Antibody replacements at the surface of limonene-1,2-epoxide hydrolase

A phenylalanine in a surface loop marks this site on bacterial limonene-1,2-epoxide hydrolase. The binder, an antibody Fv, surrounds it with light-chain residues, while the heavy chain lies along a neighbouring strand and helix. All structures and effects here are a structural model's predictions, plausible but never measured.

Target sequence: MIEIKSPAVEQWFECWNSGNIEDLPIADDFTHTSPFGTIEGKKRYLEIVAKNKQDFLGNTLIVTKQITEGTHVCVQFEQSNKNTGLEMTVCEWYELEGDVIKSIRSFYNIGNAEITG

Starting design: VH: EVQLVQSGAEVKKPGASVKVSCKASGYTFTDYDMHWVRQAPGQGLEWIGGIDPEDNSIVYRRKFQGRVTMTADTSTSTVYMELSSLRSEDTAVYYCARSDGNYELGVWGQGTLVTVSS VL: DVQVTQSPSSLSASVGDRVTITCRSSQSVLNFFGNNDLSWYLHKPGKAPQLLIYEASKRASGVPDRFSGSGSGTDFTLTISSLQPEDFATYYCMQDILGLLTFGQGTKVEIK

Predicted complex (target, then binder):
Amino acid sequence: MIEIKSPAVEQWFECWNSGNIEDLPIADDFTHTSPFGTIEGKKRYLEIVAKNKQDFLGNTLIVTKQITEGTHVCVQFEQSNKNTGLEMTVCEWYELEGDVIKSIRSFYNIGNAEITG
Amino acid sequence: EVQLVQSGAEVKKPGASVKVSCKASGYTFTDYDMHWVRQAPGQGLEWIGGIDPEDNSIVYRRKFQGRVTMTADTSTSTVYMELSSLRSEDTAVYYCARSDGNYELGVWGQGTLVTVSS
Amino acid sequence: DVQVTQSPSSLSASVGDRVTITCRSSQSVLNFFGNNDLSWYLHKPGKAPQLLIYEASKRASGVPDRFSGSGSGTDFTLTISSLQPEDFATYYCMQDILGLLTFGQGTKVEIK
Repeated sequence: MIEIKSPAVEQWFECWNSGNIEDLPIADDFTHTSPFGTIEGKKRYLEIVAKNKQDFLGNTLIVTKQITEGTHVCVQFEQSNKNTGLEMTVCEWYELEGDVIKSIRSFYNIGNAEITG
Repeated sequence: EVQLVQSGAEVKKPGASVKVSCKASGYTFTDYDMHWVRQAPGQGLEWIGGIDPEDNSIVYRRKFQGRVTMTADTSTSTVYMELSSLRSEDTAVYYCARSDGNYELGVWGQGTLVTVSS
Repeated sequence: DVQVTQSPSSLSASVGDRVTITCRSSQSVLNFFGNNDLSWYLHKPGKAPQLLIYEASKRASGVPDRFSGSGSGTDFTLTISSLQPEDFATYYCMQDILGLLTFGQGTKVEIK
């Protein structure tokens, strides 16, 4: 596992690997963009992840690459879940603001799924 | 009685913006999320986004990124959806719909026809 | 955003018939994330949509017993046990994926 140089990004992975989503180091106006859409607001984000907490129990996130430029961090990691058999490679761009994460753009392959409707 | 009453029909030209209102009554406005759903002629229902009126946090479909704004005014119990850079394919009936934390859309407004034509 | 496919796209039926509509989520989405809530809606021209079923199988208030929902994972079913004249409409499933909602394309139920 590659050492994560940013304390906020390190804590992000520690929280997800331990399941302690309450301690995610995100700004009050945090935004998260994924292939599915955009979530704006820390409260809304934590509410959504709390509702889905059972789906990510047993997740392991292993960082394989990291690039840092100023207040931006890009991380490539492998995500696996022993309970579901999930395996995927994820790239995330983190924008930092002081000791917290201001925004994340998450990139991953969703296979042959079409995004419609 | 829980009710959602929307603003009236709009006719807009391409490139313009439209702002649709949804006034809620009969419940505690800030306790429930409000969503916007549209139906273009001959098409199915399409979700646009949602807002929590307590803190104005929003979610929205990537397709509308950069074009959609949602706001809530707690003093009037009214939610607004503004869609900018309108195109003819934005012609649709726009509905507001209330949900709780389970995202079932149990109460709907009457719909607002937005027509985009040159 | 997430594709949710209904089957059939339309059907013709008579009053009293048993009608079954299926809704399927993309398998690729489920490989990333677990189970998600699914709801069913009825929509008639000129009227607002109406919630029928939430959490896959729970009837909304005031919805007749002839409507039932079942399923989990990728596959969900709406059943109308004995079709009534007021049930000729278009039916939609809707899925919640991480707070982001997606409707199926709809199933039109018509008089035979």

Binder residues carry H: or L: for the heavy or light chain, and target residues have no prefix. Numbering is sequential along each chain. Each trial modifies the template, meaning the best design so far.

Trial 1 makes the replacement L:D96G in CDR-L3, where the aspartate forms a salt bridge with K51 on a target helix. Computed binding goes down sharply, and the aspartate stays. The variant cannot be placed reliably, perhaps because glycine leaves no side chain to meet K51 and loosens the loop.

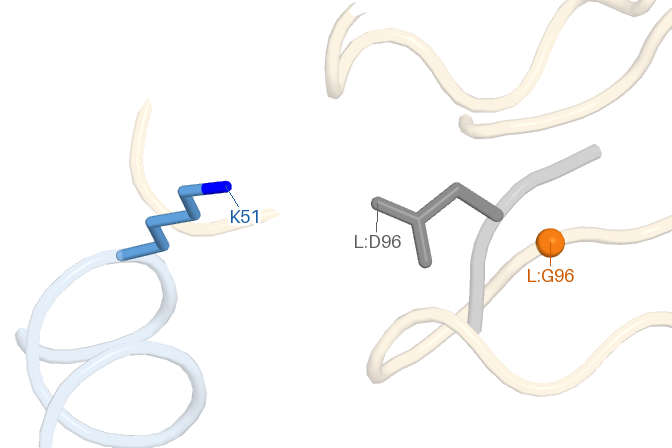
L:D96G beside K51, with the old side chain in gray, the new one in orange and target residues in blue. Each close-up shows one of several predicted models, with close polar atoms joined by dashes; some don't hold up in repeat predictions, and the text doesn't count them.

Trial 2, L:F32Y, adds a hydroxyl to a CDR-L1 ring that rests against L86, M88 and Y108. Predicted binding is essentially unchanged, so the template stands. Tyrosine keeps only the L86 contact, suggesting that the others contribute little from this position.

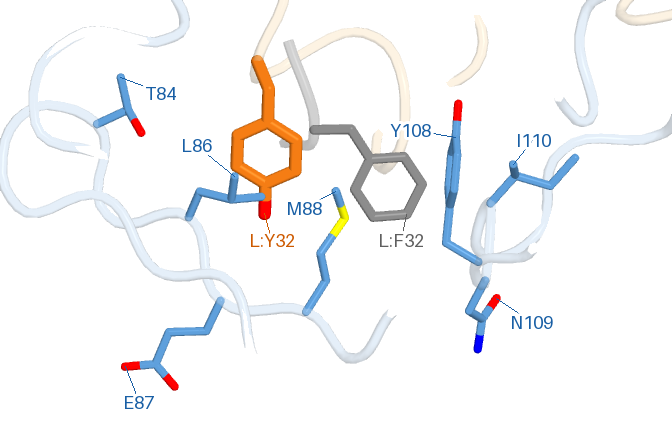
L:F32Y near L86, M88 and Y108.

Trial 3 offers the same hydrophobic patch a flexible chain with L:F32M. This is expected neither to help nor to hurt, and is set aside. Methionine retains the ring's partners and also reaches I110, so an aromatic group seems unnecessary here.

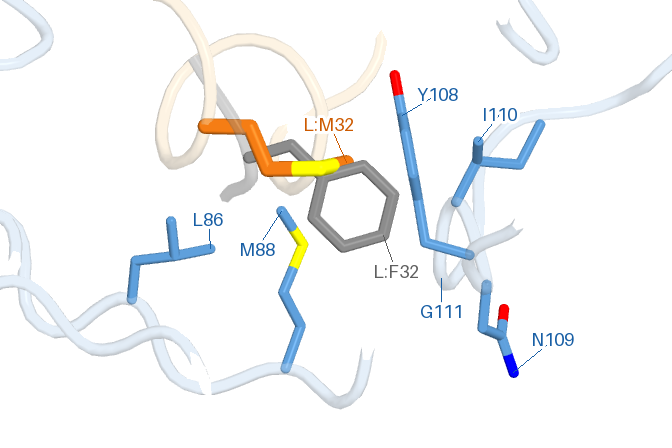
L:F32M with L86, M88, Y108 and I110.

In trial 4, L:G34K replaces a CDR-L1 glycine that only grazes D55. It is predicted to improve binding and enters the template. Position 34 gains a backbone hydrogen bond to D55, and its neighbours adjust: L:Q27 meets I110, L:L30 meets F36, and L:V29 takes over from L:S28 in bonding to the I110 backbone. With no salt bridge appearing, the benefit probably comes from a resettled loop more than from the charge.

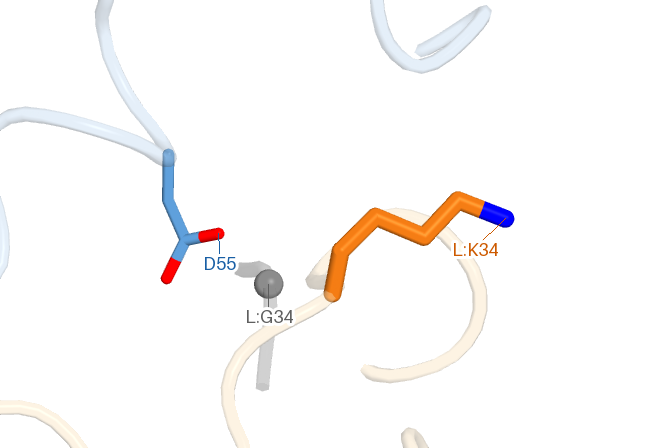
L:G34K next to D55.

Trial 5 combines H:D52N/I58P with L:F32G/N35S. In CDR-H2, H:D52 sits near the like-charged E47, and H:I58 lies against E40, sharing a backbone hydrogen bond with it. L:F32 now covers T84, G85 and L86, while L:N35 brushes N52 and D55. The set is expected to reduce affinity greatly and is dropped. No dependable pose emerges. Proline could distort the backbone pairing and glycine could slacken CDR-L1, but neither can be singled out.

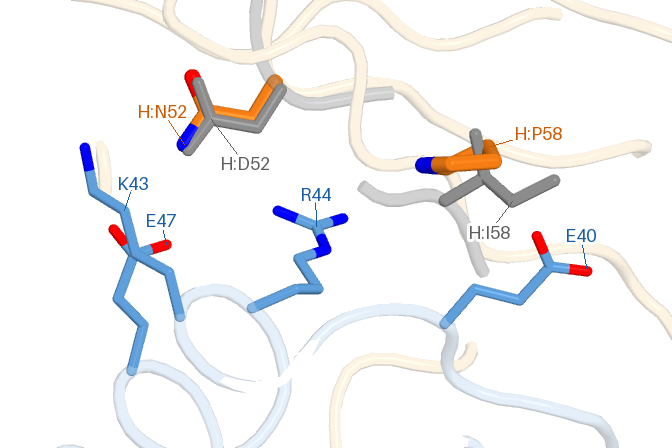
H:D52N/I58P near E40, K43, R44 and E47.

Trial 6 introduces L:L100F in CDR-L3, where leucine touches F36 and G37. Computed binding goes up, and the replacement is kept. The ring extends the contact to T38 and I39, and H:R62 gains a backbone hydrogen bond with F36, although H:V59 leaves R44 and L:V29 loses its bond to I110. A broad, flat side chain plausibly suits the strand surface left open by G37.

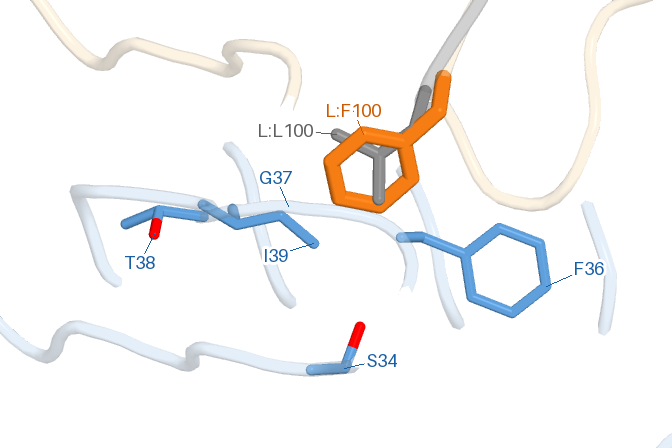
L:L100F alongside F36, G37, T38 and I39.

Trial 7 tests L:F33Y on a CDR-L1 ring now lying against D55 and F56. Expected affinity holds level, and the template keeps phenylalanine. Tyrosine retains F56 but not D55, and its hydroxyl apparently finds nothing useful to do.

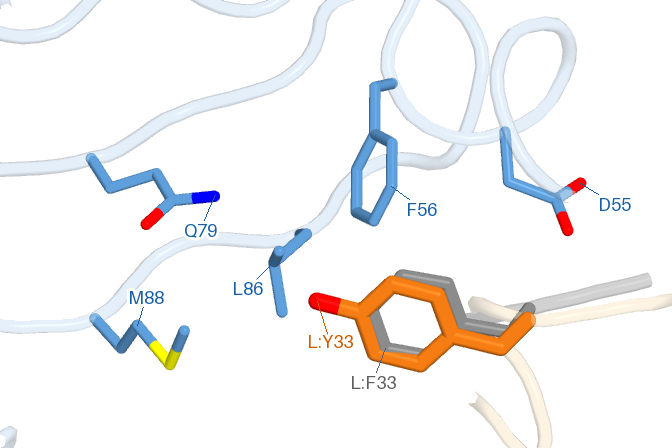
L:F33Y near D55, F56 and L86.

With H:D33G, trial 8 removes a CDR-H1 salt bridge to R44. Computed binding hardly moves, and the replacement is not adopted. Glycine makes no lasting contact, but H:V59 returns to R44. That may compensate, or the bridge may be worth little, as is common for charge pairs near solvent.

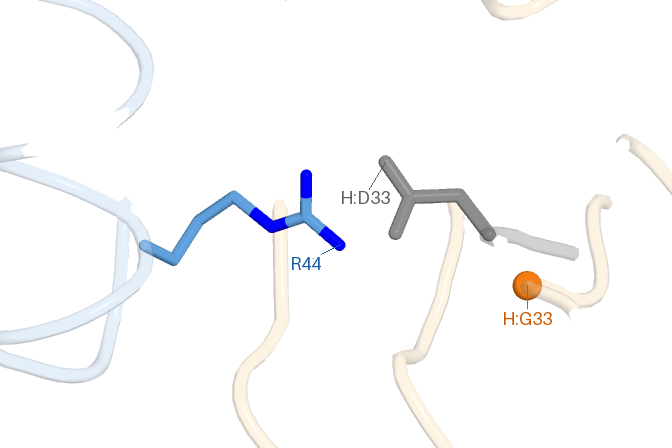
H:D33G opposite R44.

Trial 9, L:V29T, puts a polar group into a CDR-L1 side chain that leans on I110. The prediction is for no real change in binding, so valine remains. Threonine still meets I110, probably because it shares valine's branched shape. Elsewhere, H:Y60 loses its packing against E40.

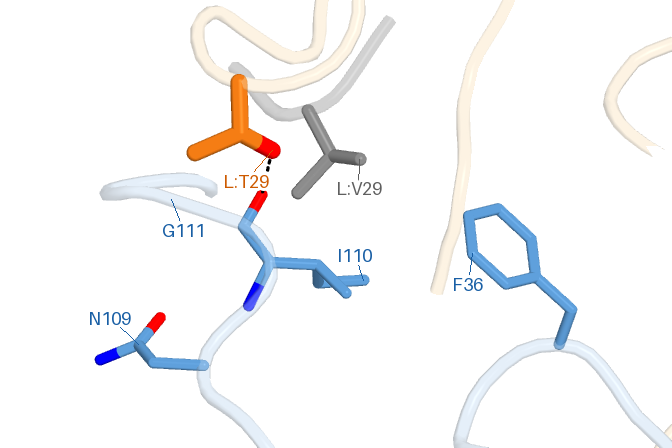
L:V29T with F36 and I110.

Trial 10 joins H:S57W/Y103Q to L:L98D/F100Y. In the template, H:S57 touches R44, H:Y103 touches K51, L:L98 meets F36 and N52, and L:F100 spans F36 to I39. Together they are predicted to impair binding severely and are discarded. The complex has no trustworthy arrangement to inspect. Burying an aspartate beside F36 or crowding R44 with tryptophan could be costly, but the causes cannot be separated.

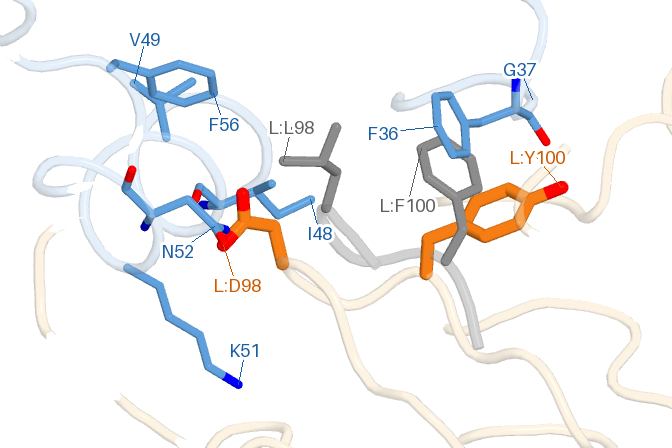
L:L98D/F100Y laid onto the template's pose, near F36, G37, K51 and N52.

Trial 11 makes H:I58L, at a residue whose contact is by now just the backbone hydrogen bond with E40. The replacement is expected to enhance affinity and is carried forward. Leucine preserves that bond and also rests against E40. Moving the branch one carbon outward probably lets it reach the glutamate's aliphatic stem without disturbing the backbone.

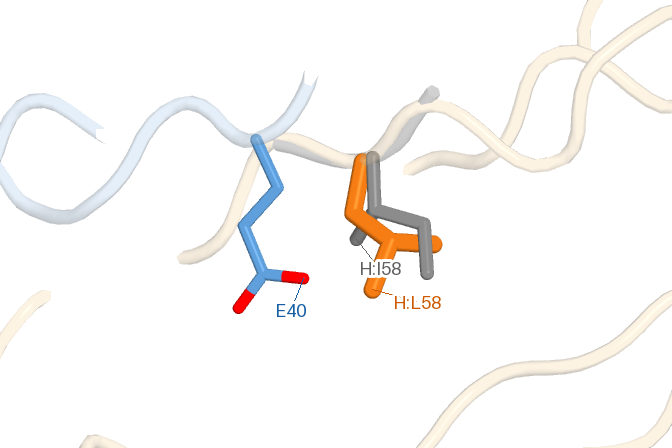
H:I58L beside E40.

Trial 12 reworks CDR-L1 with L:V29I/L30A/F32Y/K34L. Beforehand, L:V29 contacts I110, L:L30 contacts F36, L:F32 covers T84 to L86, and L:K34 only skims D55. Predicted affinity stays about where it was, and the template is retained. Isoleucine adds L86, M88 and Y108, while the other positions keep their partners. The extra packing might be offset by the smaller alanine at F36, but the contacts do not settle this.

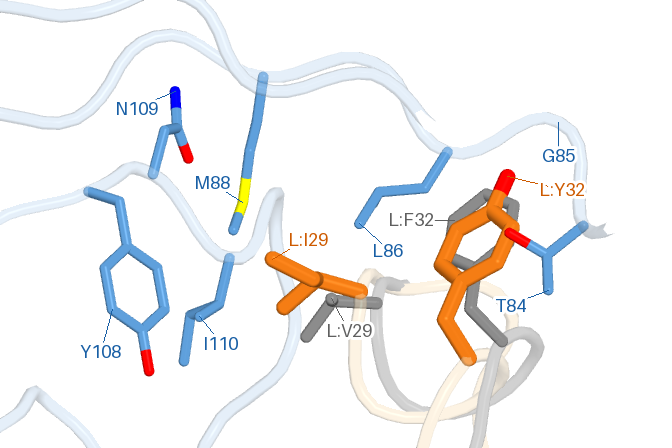
L:V29I/F32Y near T84, L86, M88, Y108 and I110.

Trial 13 pairs H:D55K with L:L30V/F32R/F33L. H:D55 is at the edge of K43, and the light-chain residues touch F36, T84 to L86, and D55 with F56, respectively. This combination is expected to hurt and is left behind. H:K55 settles against K43 and H:K63 reaches G117, but L:V30 lets go of F36. L:R32 holds only T84, bonding to its backbone, and L:L33 trades F56 for T84. Lost hydrophobic contact is a likely cause, and placing two lysines together may add to it.

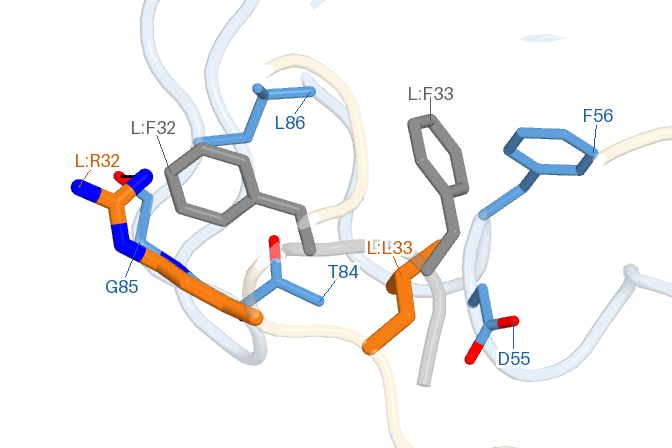
L:F32R/F33L with D55, F56, T84 and L86.

Trial 14 applies L:V29I/F32S/F33Y/D96L. The outgoing residues contact I110, T84 to L86, D55 with F56, and K51, respectively, the last through a salt bridge. The set is predicted to boost binding and becomes the template. L:I29 nestles among F36, M88, Y108 and I110, L:S32 keeps L86, L:Y33 holds D55 and F56, and L:L96 lies against K51. Farther off, H:V59 meets I39, L:Q3 meets A113, and L:R24 forms a salt bridge with E114. The charge at L:96 therefore seems dispensable here, provided a side chain fills the space. Isoleucine's packing is an attractive explanation for the gain, but it is not isolated, and it brought no net benefit in trial 12.

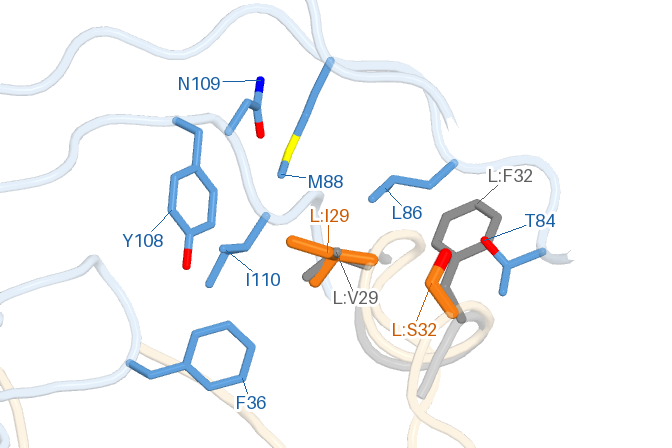
L:V29I/F32S among F36, L86, M88, Y108 and I110.

Trial 15, L:I29L, swaps the residue amid F36, M88, Y108 and I110 for its isomer. Computed binding goes down, so isoleucine stays. Leucine finds no stable partner and the binder shifts. H:Y103 bonds to R44, and L:N31 and L:S32 engage K51, but H:V59 leaves I39, and L:R24 and L:S26 release E114. Valine, threonine and isoleucine all branch at the beta carbon, a shape this position appears to prefer.

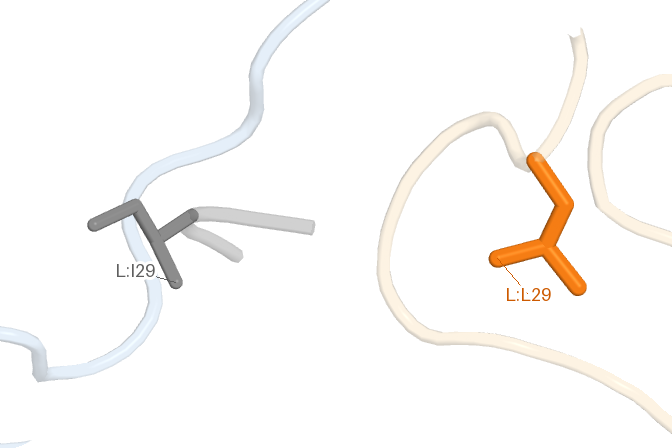
L:I29L, with the previous binder laid onto the new pose.

In trial 16, L:I97R replaces a CDR-L3 isoleucine that sits against F36. It is predicted to diminish binding and is not kept. Arginine makes no consistent contact, and the links to A113 and E114 disappear. L:Y33 picks up Q54 and a backbone hydrogen bond to D55, while H:R62 approaches the like-charged R105. A long, charged side chain is probably a poor substitute for compact hydrophobic cover on F36.

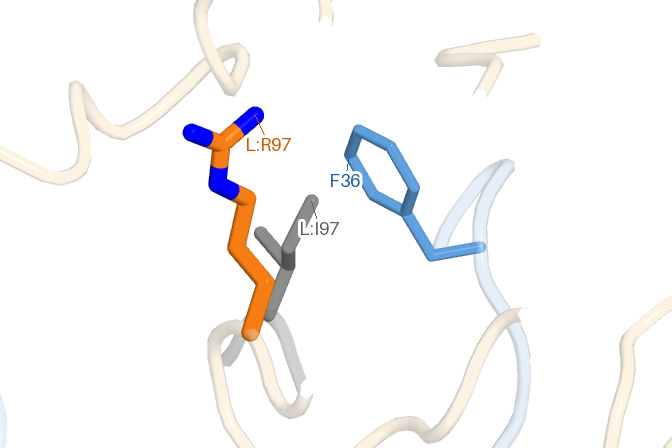
L:I97R next to F36.

The best design overall comes from trial 14. It carries H:I58L and L:V29I/F32S/F33Y/G34K/D96L/L100F, and its predicted binding is far better than that of the starting design.

Final design: VH: EVQLVQSGAEVKKPGASVKVSCKASGYTFTDYDMHWVRQAPGQGLEWIGGIDPEDNSLVYRRKFQGRVTMTADTSTSTVYMELSSLRSEDTAVYYCARSDGNYELGVWGQGTLVTVSS VL: DVQVTQSPSSLSASVGDRVTITCRSSQSILNSYKNNDLSWYLHKPGKAPQLLIYEASKRASGVPDRFSGSGSGTDFTLTISSLQPEDFATYYCMQLILGFLTFGQGTKVEIK

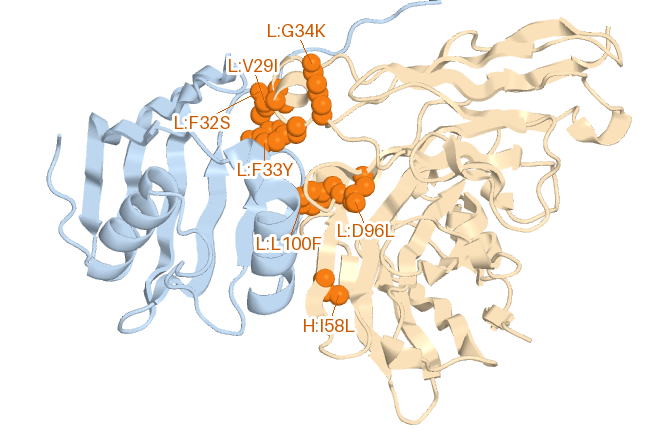
The whole final complex, with the target in pale blue, the binder in pale orange and side chains that differ from the start as orange spheres.

The predictions favor a hydrophobic collar around F36, formed by L:V2, L:I29, L:L30, L:I97, L:L98 and L:F100. Within it, they prefer a beta-branched residue at L:29, where isoleucine also reaches M88, Y108 and I110, a nonpolar one at L:97, and phenylalanine over leucine at L:100. Along the target strand, they favor backbone hydrogen bonds from H:58 and H:Y60 to E40 and T38, with leucine at H:58 adding packing. Lysine is preferred to glycine at L:34, probably for the loop's shape. K51 appears to need a side chain opposite it at L:96, either aspartate or, in the final setting, leucine, while L:D37 supplies a salt bridge.

There is more latitude at L:32 and H:33, and L:33 accepts either phenylalanine or tyrosine against F56. The predictions argue against glycine at L:96, leucine at L:29 and arginine at L:97. Less certainly, because they were tried only in combinations, they also disfavor proline at H:58, an acid at L:98, and replacements that pull CDR-L1 away from F36, F56 and L86.